Client: The site on my target, an HPt domain-containing protein from a viral metagenome, is mostly helical, with greasy side chains lying among acidic ones. How does a nanobody cover the first kind without stranding the second?

The target: MYSLNKYIFEEVCDNNMELYNDIMETIRCDYNEIIDKMAHELCIPEIRQLVHKLVGVILILEGKNYEIMYYLKLLLNIDKTATNLKHYQTYIKMITDYDKSFLGL

The starting nanobody: QVQLVESGGGLVQAGGSLRLSCAASGFTISGKFMAWYRQAPGKEREWVAAILARGRSTKYADSVKGRFTISRDNAKNTVYLQMNSLKPEDTAVYYCYVISGGQYWGQGTQVTVSA

Co-folded model of the target and the binder:
């Protein structure tokens, strides 16, 4: 069971449940779309763009301290060496397999 | 690289009309949740109008129903707020808002309605 996101419901939606449900579904769809693209993307510049988008989605939920943010930061540094491809794949899997309960699923 | 730029604000007499524009770049507005908010001096920001992502319906705060209309022009990648029958109580900074891989706010445009 998942509680309402207080910031979104109160500050963004002015306690309007129909707006809240639409916004939360939009957030879930954006998150899942980004995750799916990350699972199939091999190009580091494209991964960097996807990481920035995913961080933006998580920050809407005030998730700065979520463990997934640590893995996203690791991906931003991956382009330092060509030998990091296996680490890249590992970090992608940790992100794409991350527990989605914070999305209210 | 998502940007929202509002325009169309200004000074208008009560009973008049203004059309606000929110030009978007870095994403396409089709199918997105987009909304207008306003903040009057000394008050909290409040929602005014929205185009919902799902169902494409429009919703309005009770204080503006029948007077304001939100719309979008996909070819210009722009959302509009048509404001008719303006009242001094509508005086505020108006902000455009979108969710597209994050949440984004415009810098706002001032609307001032004189008695």
């Amino acid at each position: 069971m998942y509680s309402l996101n207080k910031y979104i419901f109160e500050e963004v939606c002015d306690n309007n449940m129909e707006l809240y449900n639409d916004i939360m579904e939009t957030i879930r769809c954006d998150y899942n779309e980004i995750i799916d693209k990350m699972a199939h993307e091999l190009c580091i510049p494209e991964i960097r763009q996807l990481v920035h988008k995913l961080v933006g989605v998580i920050l809407i939920l005030e998730g700065k301290n979520y463990e997934i943010m640590y893995y996203l930061k690791l991906l931003l540094n991956i382009d330092k060496t060509a030998t990091n491809l296996k680490h890249y794949q590992t970090y992608i899997k940790m992100i794409t397999d991350y527990d989605k309960s914070f999305l209210g699923l | 690289q998502v940007q929202l730029v509002e325009s169309g604000g200004g000074l208008v007499q009560a009973g008049g009309s203004l059309r606000l524009s929110c030009a978007a770049s870095g994403f396409t507005i089709s199918g997105k949740f987009m909304a207008w908010y306003r903040q009057a001096p000394g008050k909290e920001r409040e929602w005014v109008a929205a185009i919902l992502a799902r169902g494409r319906s429009t919703k309005y705060a009770d204080s503006v129903k029948g007077r304001f209309t939100i719309s979008r022009d996909n070819a210009k990648n722009t959302v509009y707020l048509q404001m008719n029958s303006l009242k001094p109580e509508d005086t505020a900074v108006y902000y455009c808002y979108v969710i597209s891989g994050g949440q984004y706010w415009g810098q706002g445009t001032q609307v001032t309605v004189s008695a």

Consultant: That is the chemical problem. Every structure and binding effect here is a model's prediction, not a measurement. Numbering runs sequentially along each chain, without an antibody scheme. Substitutions are always in the binder, and the residues they touch are the target's. Each round is compared with the incumbent, the best design so far.

Client: Phe33 in CDR1 rests on target Leu19 and Ile23, and Leu52 in CDR2 on Asp22. I only have budget for improvements. Does F33Y+L52H qualify?

Consultant: It doesn't; predicted binding drops sharply. No reliable pose emerges, so contacts cannot explain the loss.

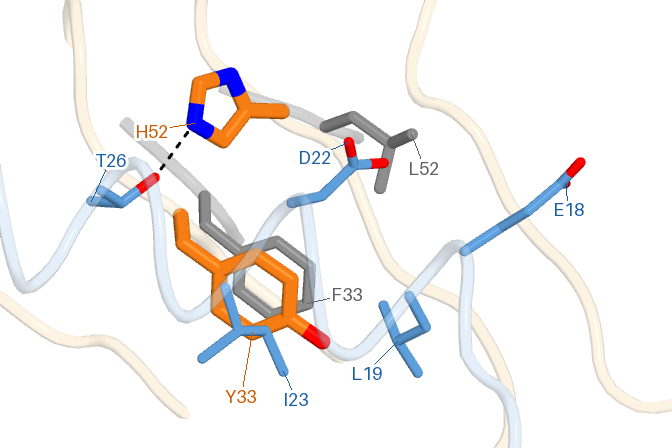
F33Y+L52H near target Leu19, Asp22 and Ile23, with old side chains gray, new ones orange and target residues blue. In every panel, a dashed line is a polar contact in that particular model; only those that persist from model to model count as bonds in the text.

Client: At the same positions, does binding get worse or better with F33Y+L52I?

Consultant: Much worse, most likely, again without a dependable pose. The shared tyrosine may put a hydroxyl somewhere greasy, but both replacements for Leu52 could also be at fault.

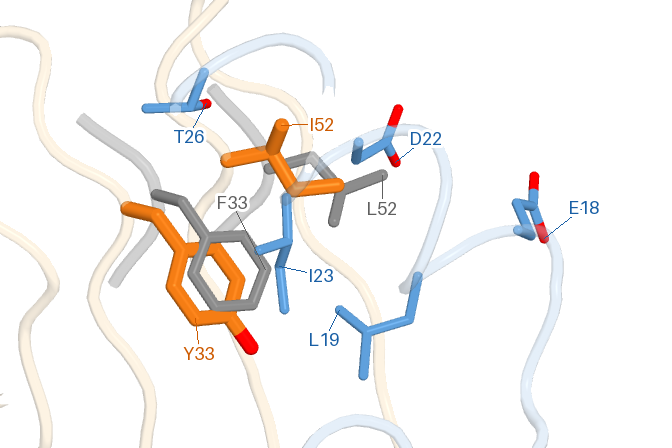
F33Y+L52I near target Leu19, Asp22 and Ile23.

Client: Leu52 meets target Asp22, and Tyr97 in CDR3 covers Val12. After L52T+Y97D, does the nanobody bind more or less avidly?

Consultant: Far less avidly, the model suggests, and its placement is uncertain. Aspartate would plausibly make a poor cover for valine.

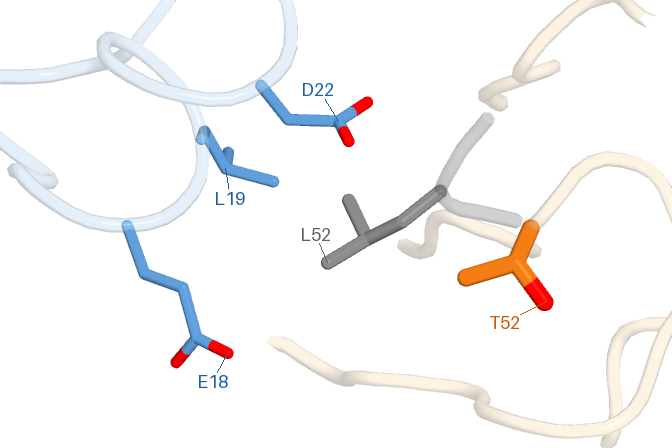
L52T, laid onto the earlier pose, near target Glu18, Leu19 and Asp22.

Client: Phe33 touches target Leu19 and Ile23, while Ile99 in CDR3 touches Ile23, Thr26 and Ile27. Rate F33W+I99Y as positive, negative or null for affinity.

Consultant: Positive, by prediction, and it becomes the incumbent. Both keep their contacts. Trp33 adds target Val12 and Asp22, while Tyr99 adds Ile60 and Asp30, hydrogen-bonding to the latter. Larger aromatics with a polar group probably suit this mixed surface, though the credit is shared.

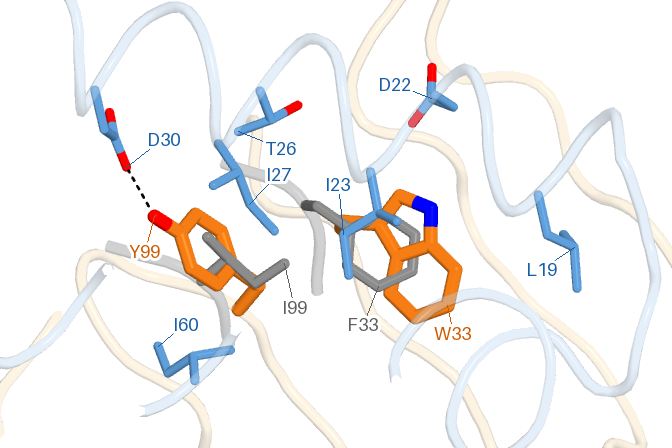
F33W+I99Y with target Leu19, Asp22, Ile23, Asp30 and Ile60.

Client: In CDR2, Ala53 and Arg54 make backbone hydrogen bonds to target Asp22, and Arg54 lies against Asp22 and Glu25. True or false: A53F+R54K weakens binding.

Consultant: True, it is predicted to weaken. Phe53 keeps the backbone bond and reaches target Glu25 and Thr26, but Lys54 finds no stable partner. Positive charge alone apparently cannot replace arginine.

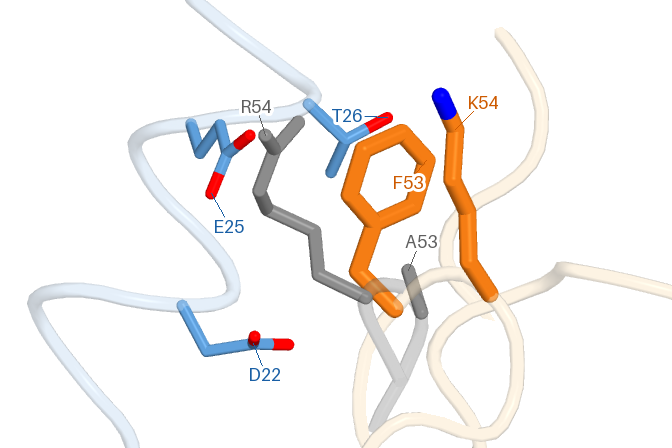
A53F+R54K beside target Asp22, Glu25 and Thr26.

Client: Ala50 in CDR2 grazes target Leu19, and Arg54 holds Asp22 and Glu25. Is A50T+R54N worth my budget?

Consultant: No; expected binding falls steeply, with no trustworthy pose. Asparagine may lack arginine's reach, or threonine may crowd the interface.

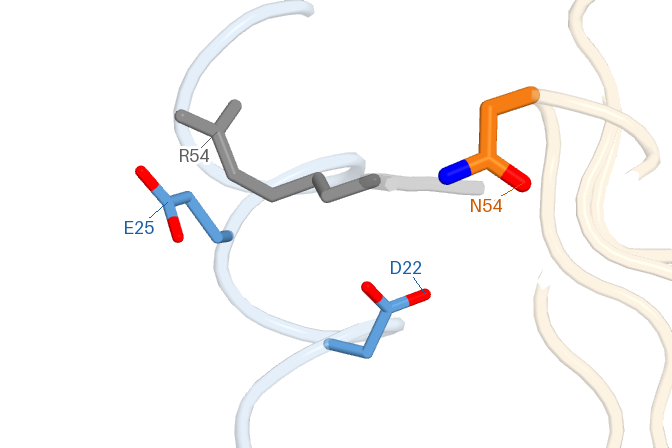
R54N, laid onto the earlier pose, near target Asp22 and Glu25.

Client: Besides Arg54 on that acidic pair, CDR2 has Lys59, which touches target Leu19 and forms a salt bridge with Glu18. Is R54E+K59R worse or better?

Consultant: Much worse, the prediction says, and the docking is unresolved. Glutamate would presumably be repelled by target Asp22 and Glu25.

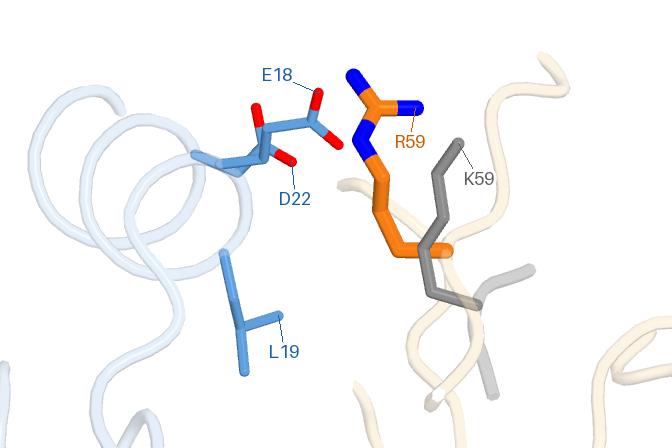
K59R near target Glu18, Leu19 and Asp22.

Client: Tyr99 spans target Ile23, Thr26, Ile27, Asp30 and Ile60, and Arg54 remains on Asp22 and Glu25. Does R54Y+Y99K bind more or less avidly?

Consultant: Far less avidly in the model, which settles on no pose. Lysine among isoleucines could mean burying a charge.

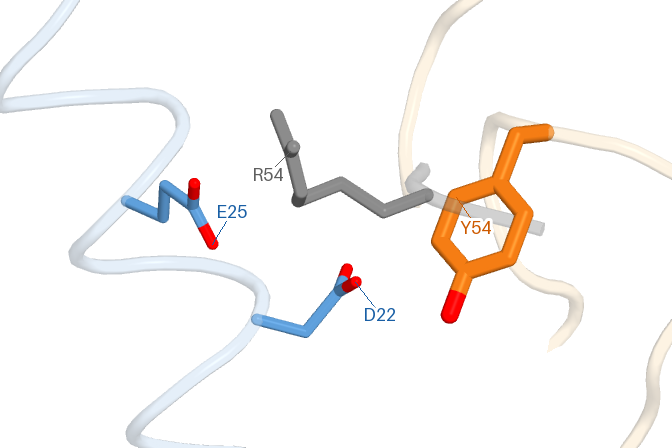
R54Y, laid onto the earlier pose, near target Asp22 and Glu25.

Client: In CDR3, Gly101 only brushes target Asp30, while Gln103 touches Tyr7 and Ile60 and hydrogen-bonds to Tyr7. How do you rate G101Y+Q103E?

Consultant: Strongly positive for predicted affinity, giving a new incumbent. Tyr101 lies against target Asp30, Ile34 and Lys53, and Glu103 keeps glutamine's contacts. The ring probably covers surface that glycine leaves bare, although neither substitution is tested alone.

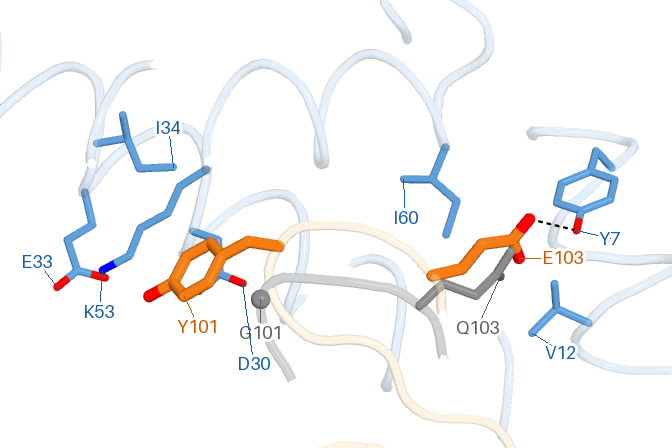
G101Y+Q103E with target Tyr7, Asp30, Ile34, Lys53 and Ile60.

Client: Take that Tyr101, plus Lys59 on target Glu18 and Leu19. True or false: K59N+Y101D makes a weaker binder.

Consultant: True, much weaker by prediction, with no credible pose. Aspartate gives up the ring and may repel target Asp30; asparagine may fall short of Glu18.

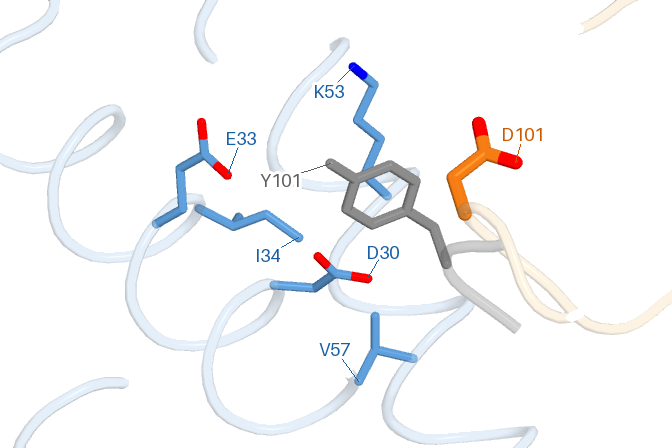
Y101D near target Asp30, Ile34 and Lys53.

Client: Leu52 now touches target Leu19 and Asp22, and Arg54 touches Asp22, Glu25 and Thr26. Does L52N+R54Y qualify as an improvement?

Consultant: It doesn't; modelled binding goes down. Asn52 hydrogen-bonds to target Asp22 but leaves Leu19, and Tyr54 merely skims Thr26 and Cys29. The backbone bonds from binder positions 53 and 54 to Asp22 disappear, suggesting the loop sits less snugly.

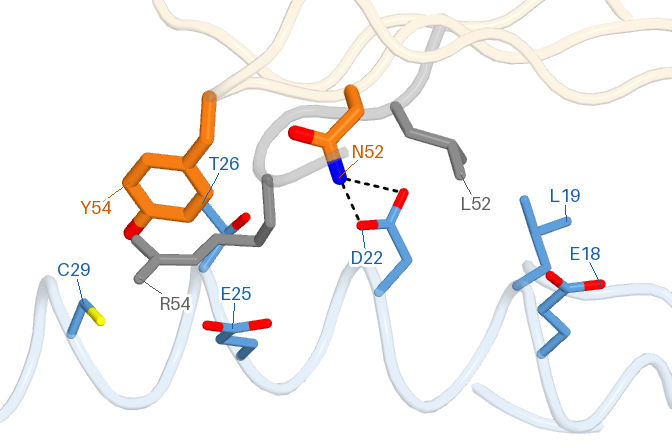
L52N+R54Y near target Leu19, Asp22, Thr26 and Cys29.

Client: Ile29 in CDR1 has no lasting target contact, and Lys59 pairs with Glu18 and touches Leu19. Worse or better with I29V+K59Q?

Consultant: Better, most likely, and this predicted gain makes it the incumbent. Gln59 trades the salt bridge for a hydrogen bond to target Glu18 and stays on Leu19, while Val29 remains out of contact. A charge at 59 seems unnecessary, but the contacts don't explain the gain.

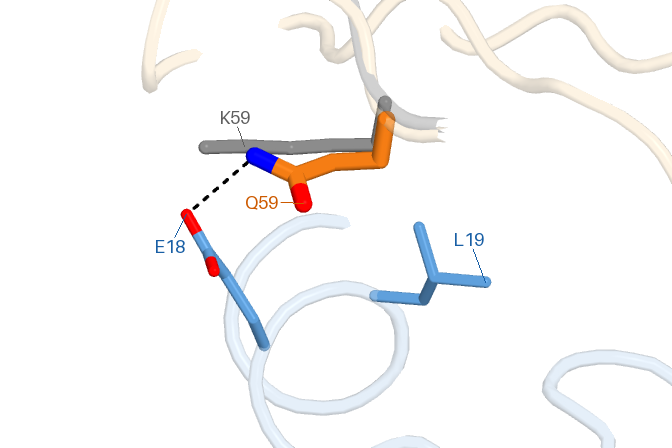
K59Q beside target Glu18 and Leu19.

Client: Ala53 bonds through its backbone to target Asp22, and Ser57 in CDR2 just reaches Glu18. More or less avid after A53L+S57D?

Consultant: Less avid, the model indicates. Leu53 keeps that bond without adding packing, and Asp57 makes no persistent contact. An acid near target Glu18 may be unwelcome.

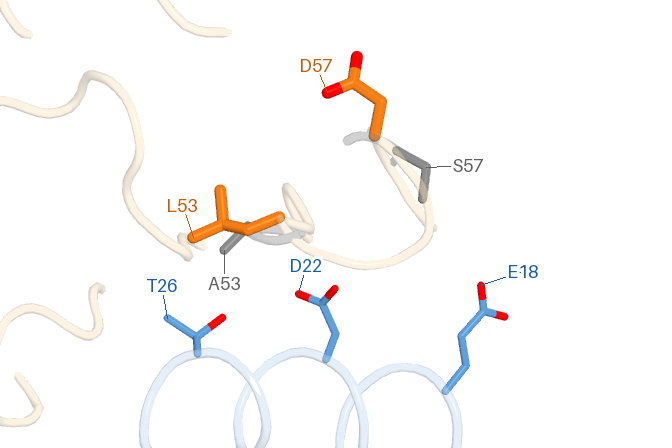
A53L+S57D near target Glu18, Asp22 and Thr26.

Client: Tyr101 covers target Asp30, Ile34 and Lys53, and neighbouring Gly102 lightly touches Gly56 and Val57. Rate Y101P+G102H for affinity.

Consultant: Strongly negative, as computed. His102 meets target His52, Val55 and Gly56, with hydrogen bonds to their stretch of backbone, but Pro101 keeps only Lys53. The new contacts apparently cannot offset losing the tyrosine, and proline may also distort the loop.

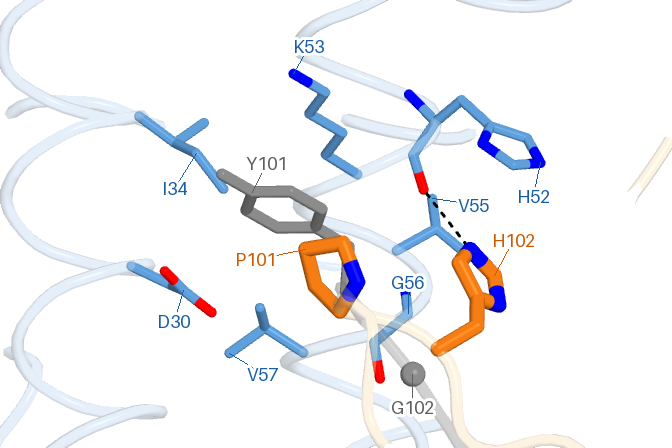
Y101P+G102H with target Ile34, His52, Lys53, Val55 and Gly56.

Client: Glu103 hydrogen-bonds to target Tyr7 and touches Ile60, and Ala53 has its backbone bond to Asp22. True or false: A53L+E103Y weakens binding.

Consultant: True, and the predicted loss is large. Leu53 keeps its bond. Tyr103 packs against target Val12, Ile23 and Ile60 but abandons Tyr7, while binder Trp33 loses Val12, Asp22 and its hydrogen bond to the Leu19 backbone. The new ring may compete with the tryptophan for space.

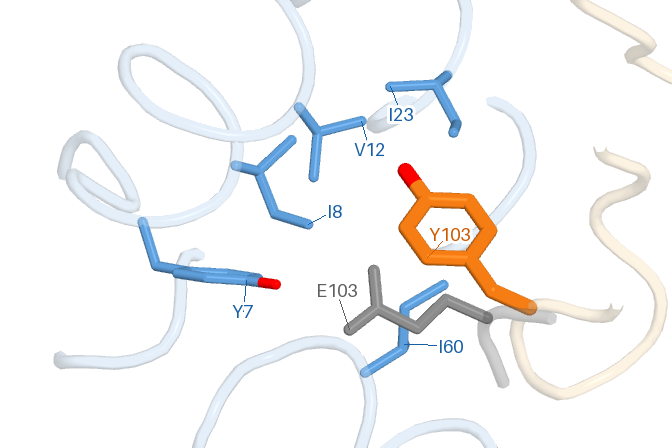
E103Y with target Tyr7, Val12, Ile23 and Ile60.

Client: Leu52 sits on target Leu19 and Asp22, and Tyr101 on Asp30, Ile34 and Lys53. Should my budget go to L52G+Y101R?

Consultant: No; predicted binding goes far down. Gly52 hardly reaches target Asp22. Arg101 forms a salt bridge with target Glu33, but leaves Ile34 and brings its charge close to the positive Lys53. Lost packing and repulsion probably outweigh the bridge.

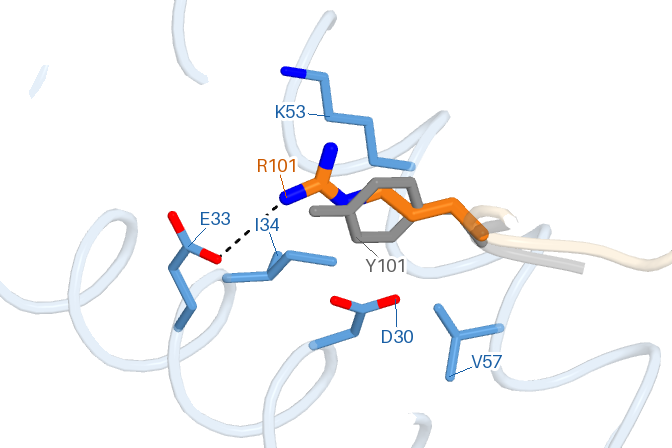
Y101R near target Glu33, Ile34 and Lys53.

Client: Trp33 touches target Val12, Leu19, Asp22 and Ile23 and bonds to the Leu19 backbone, while Tyr101 holds its usual patch. Is W33F+Y101A worse or better?

Consultant: Much worse, going by the prediction. Phe33 retains only target Leu19 and Ile23, and has no ring NH to donate a hydrogen bond. Ala101 scarcely meets Asp30. Both smaller side chains presumably leave surface uncovered.

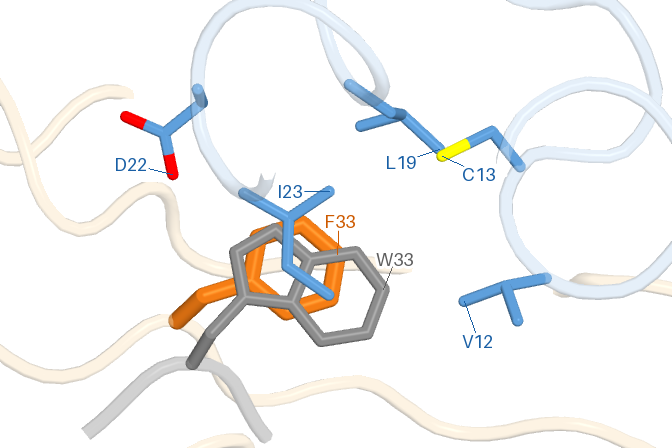
W33F with target Val12, Leu19, Asp22 and Ile23.

Client: Ala50 grazes target Leu19, and Arg54 lies along Asp22, Glu25 and Thr26. After A50I+R54M, is binding more or less avid?

Consultant: Far less avid, the model suggests, with no convincing pose. Methionine has length but lacks arginine's polar head, and isoleucine may be too bulky.

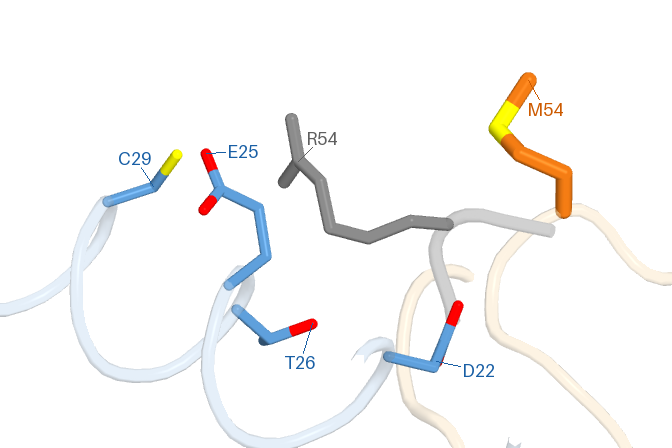
R54M, laid onto the earlier pose, near target Asp22, Glu25 and Thr26.

Client: Tyr97 covers target Val12, and Tyr99 lies on Ile23, Thr26, Ile27 and Ile60 while bonding to Asp30. Rate Y97F+Y99D.

Consultant: Strongly negative for expected affinity, and the pose is undetermined. Aspartate among isoleucines and beside target Asp30 is the likelier cause, though the lost hydroxyl at 97 may matter.

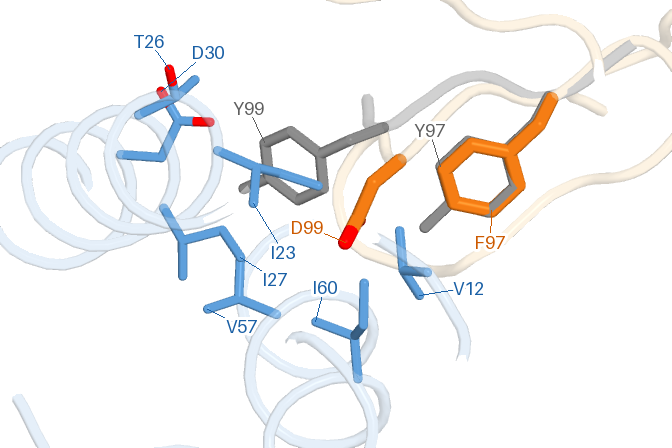
Y97F+Y99D, laid onto the earlier pose, near target Val12, Ile23, Ile27 and Asp30.

Client: Which design comes out best overall?

Consultant: The incumbent carrying I29V+F33W+K59Q+I99Y+G101Y+Q103E. It is predicted to bind far better than the start, with a confidently modelled interface.

Its sequence: QVQLVESGGGLVQAGGSLRLSCAASGFTVSGKWMAWYRQAPGKEREWVAAILARGRSTQYADSVKGRFTISRDNAKNTVYLQMNSLKPEDTAVYYCYVYSYGEYWGQGTQVTVSA

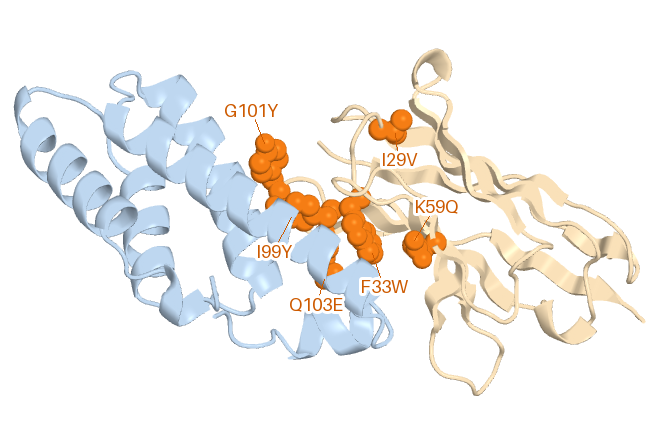
The whole final complex, with the target pale blue, the binder pale orange and side chains that differ from the start as orange spheres.

Client: So what does this target want from a binder?

Consultant: The predictions favor large aromatics that combine packing with a polar group: Trp33 over target Val12, Leu19 and Ile23, Tyr99 across Ile23, Ile27 and Ile60 with its bond to Asp30, and Tyr101 against Ile34 and Lys53. Binder Tyr37 and Tyr97 also cover Val12, and Trp47 meets Asp14 and Leu19.

Along the acidic edge, they favor keeping Leu52, a small Ala53 and Arg54, with the binder's backbone at 53 to 55 bonded to target Asp22. Polar side chains of moderate length serve the margins: Gln59 for target Glu18 and Glu103 for Tyr7.

They disfavor charged or small replacements for the main aromatics, acids facing target acids, and added bulk at 50, 53 or 103. Because every substitution comes with a partner, these preferences are firmer as a pattern than at any single position.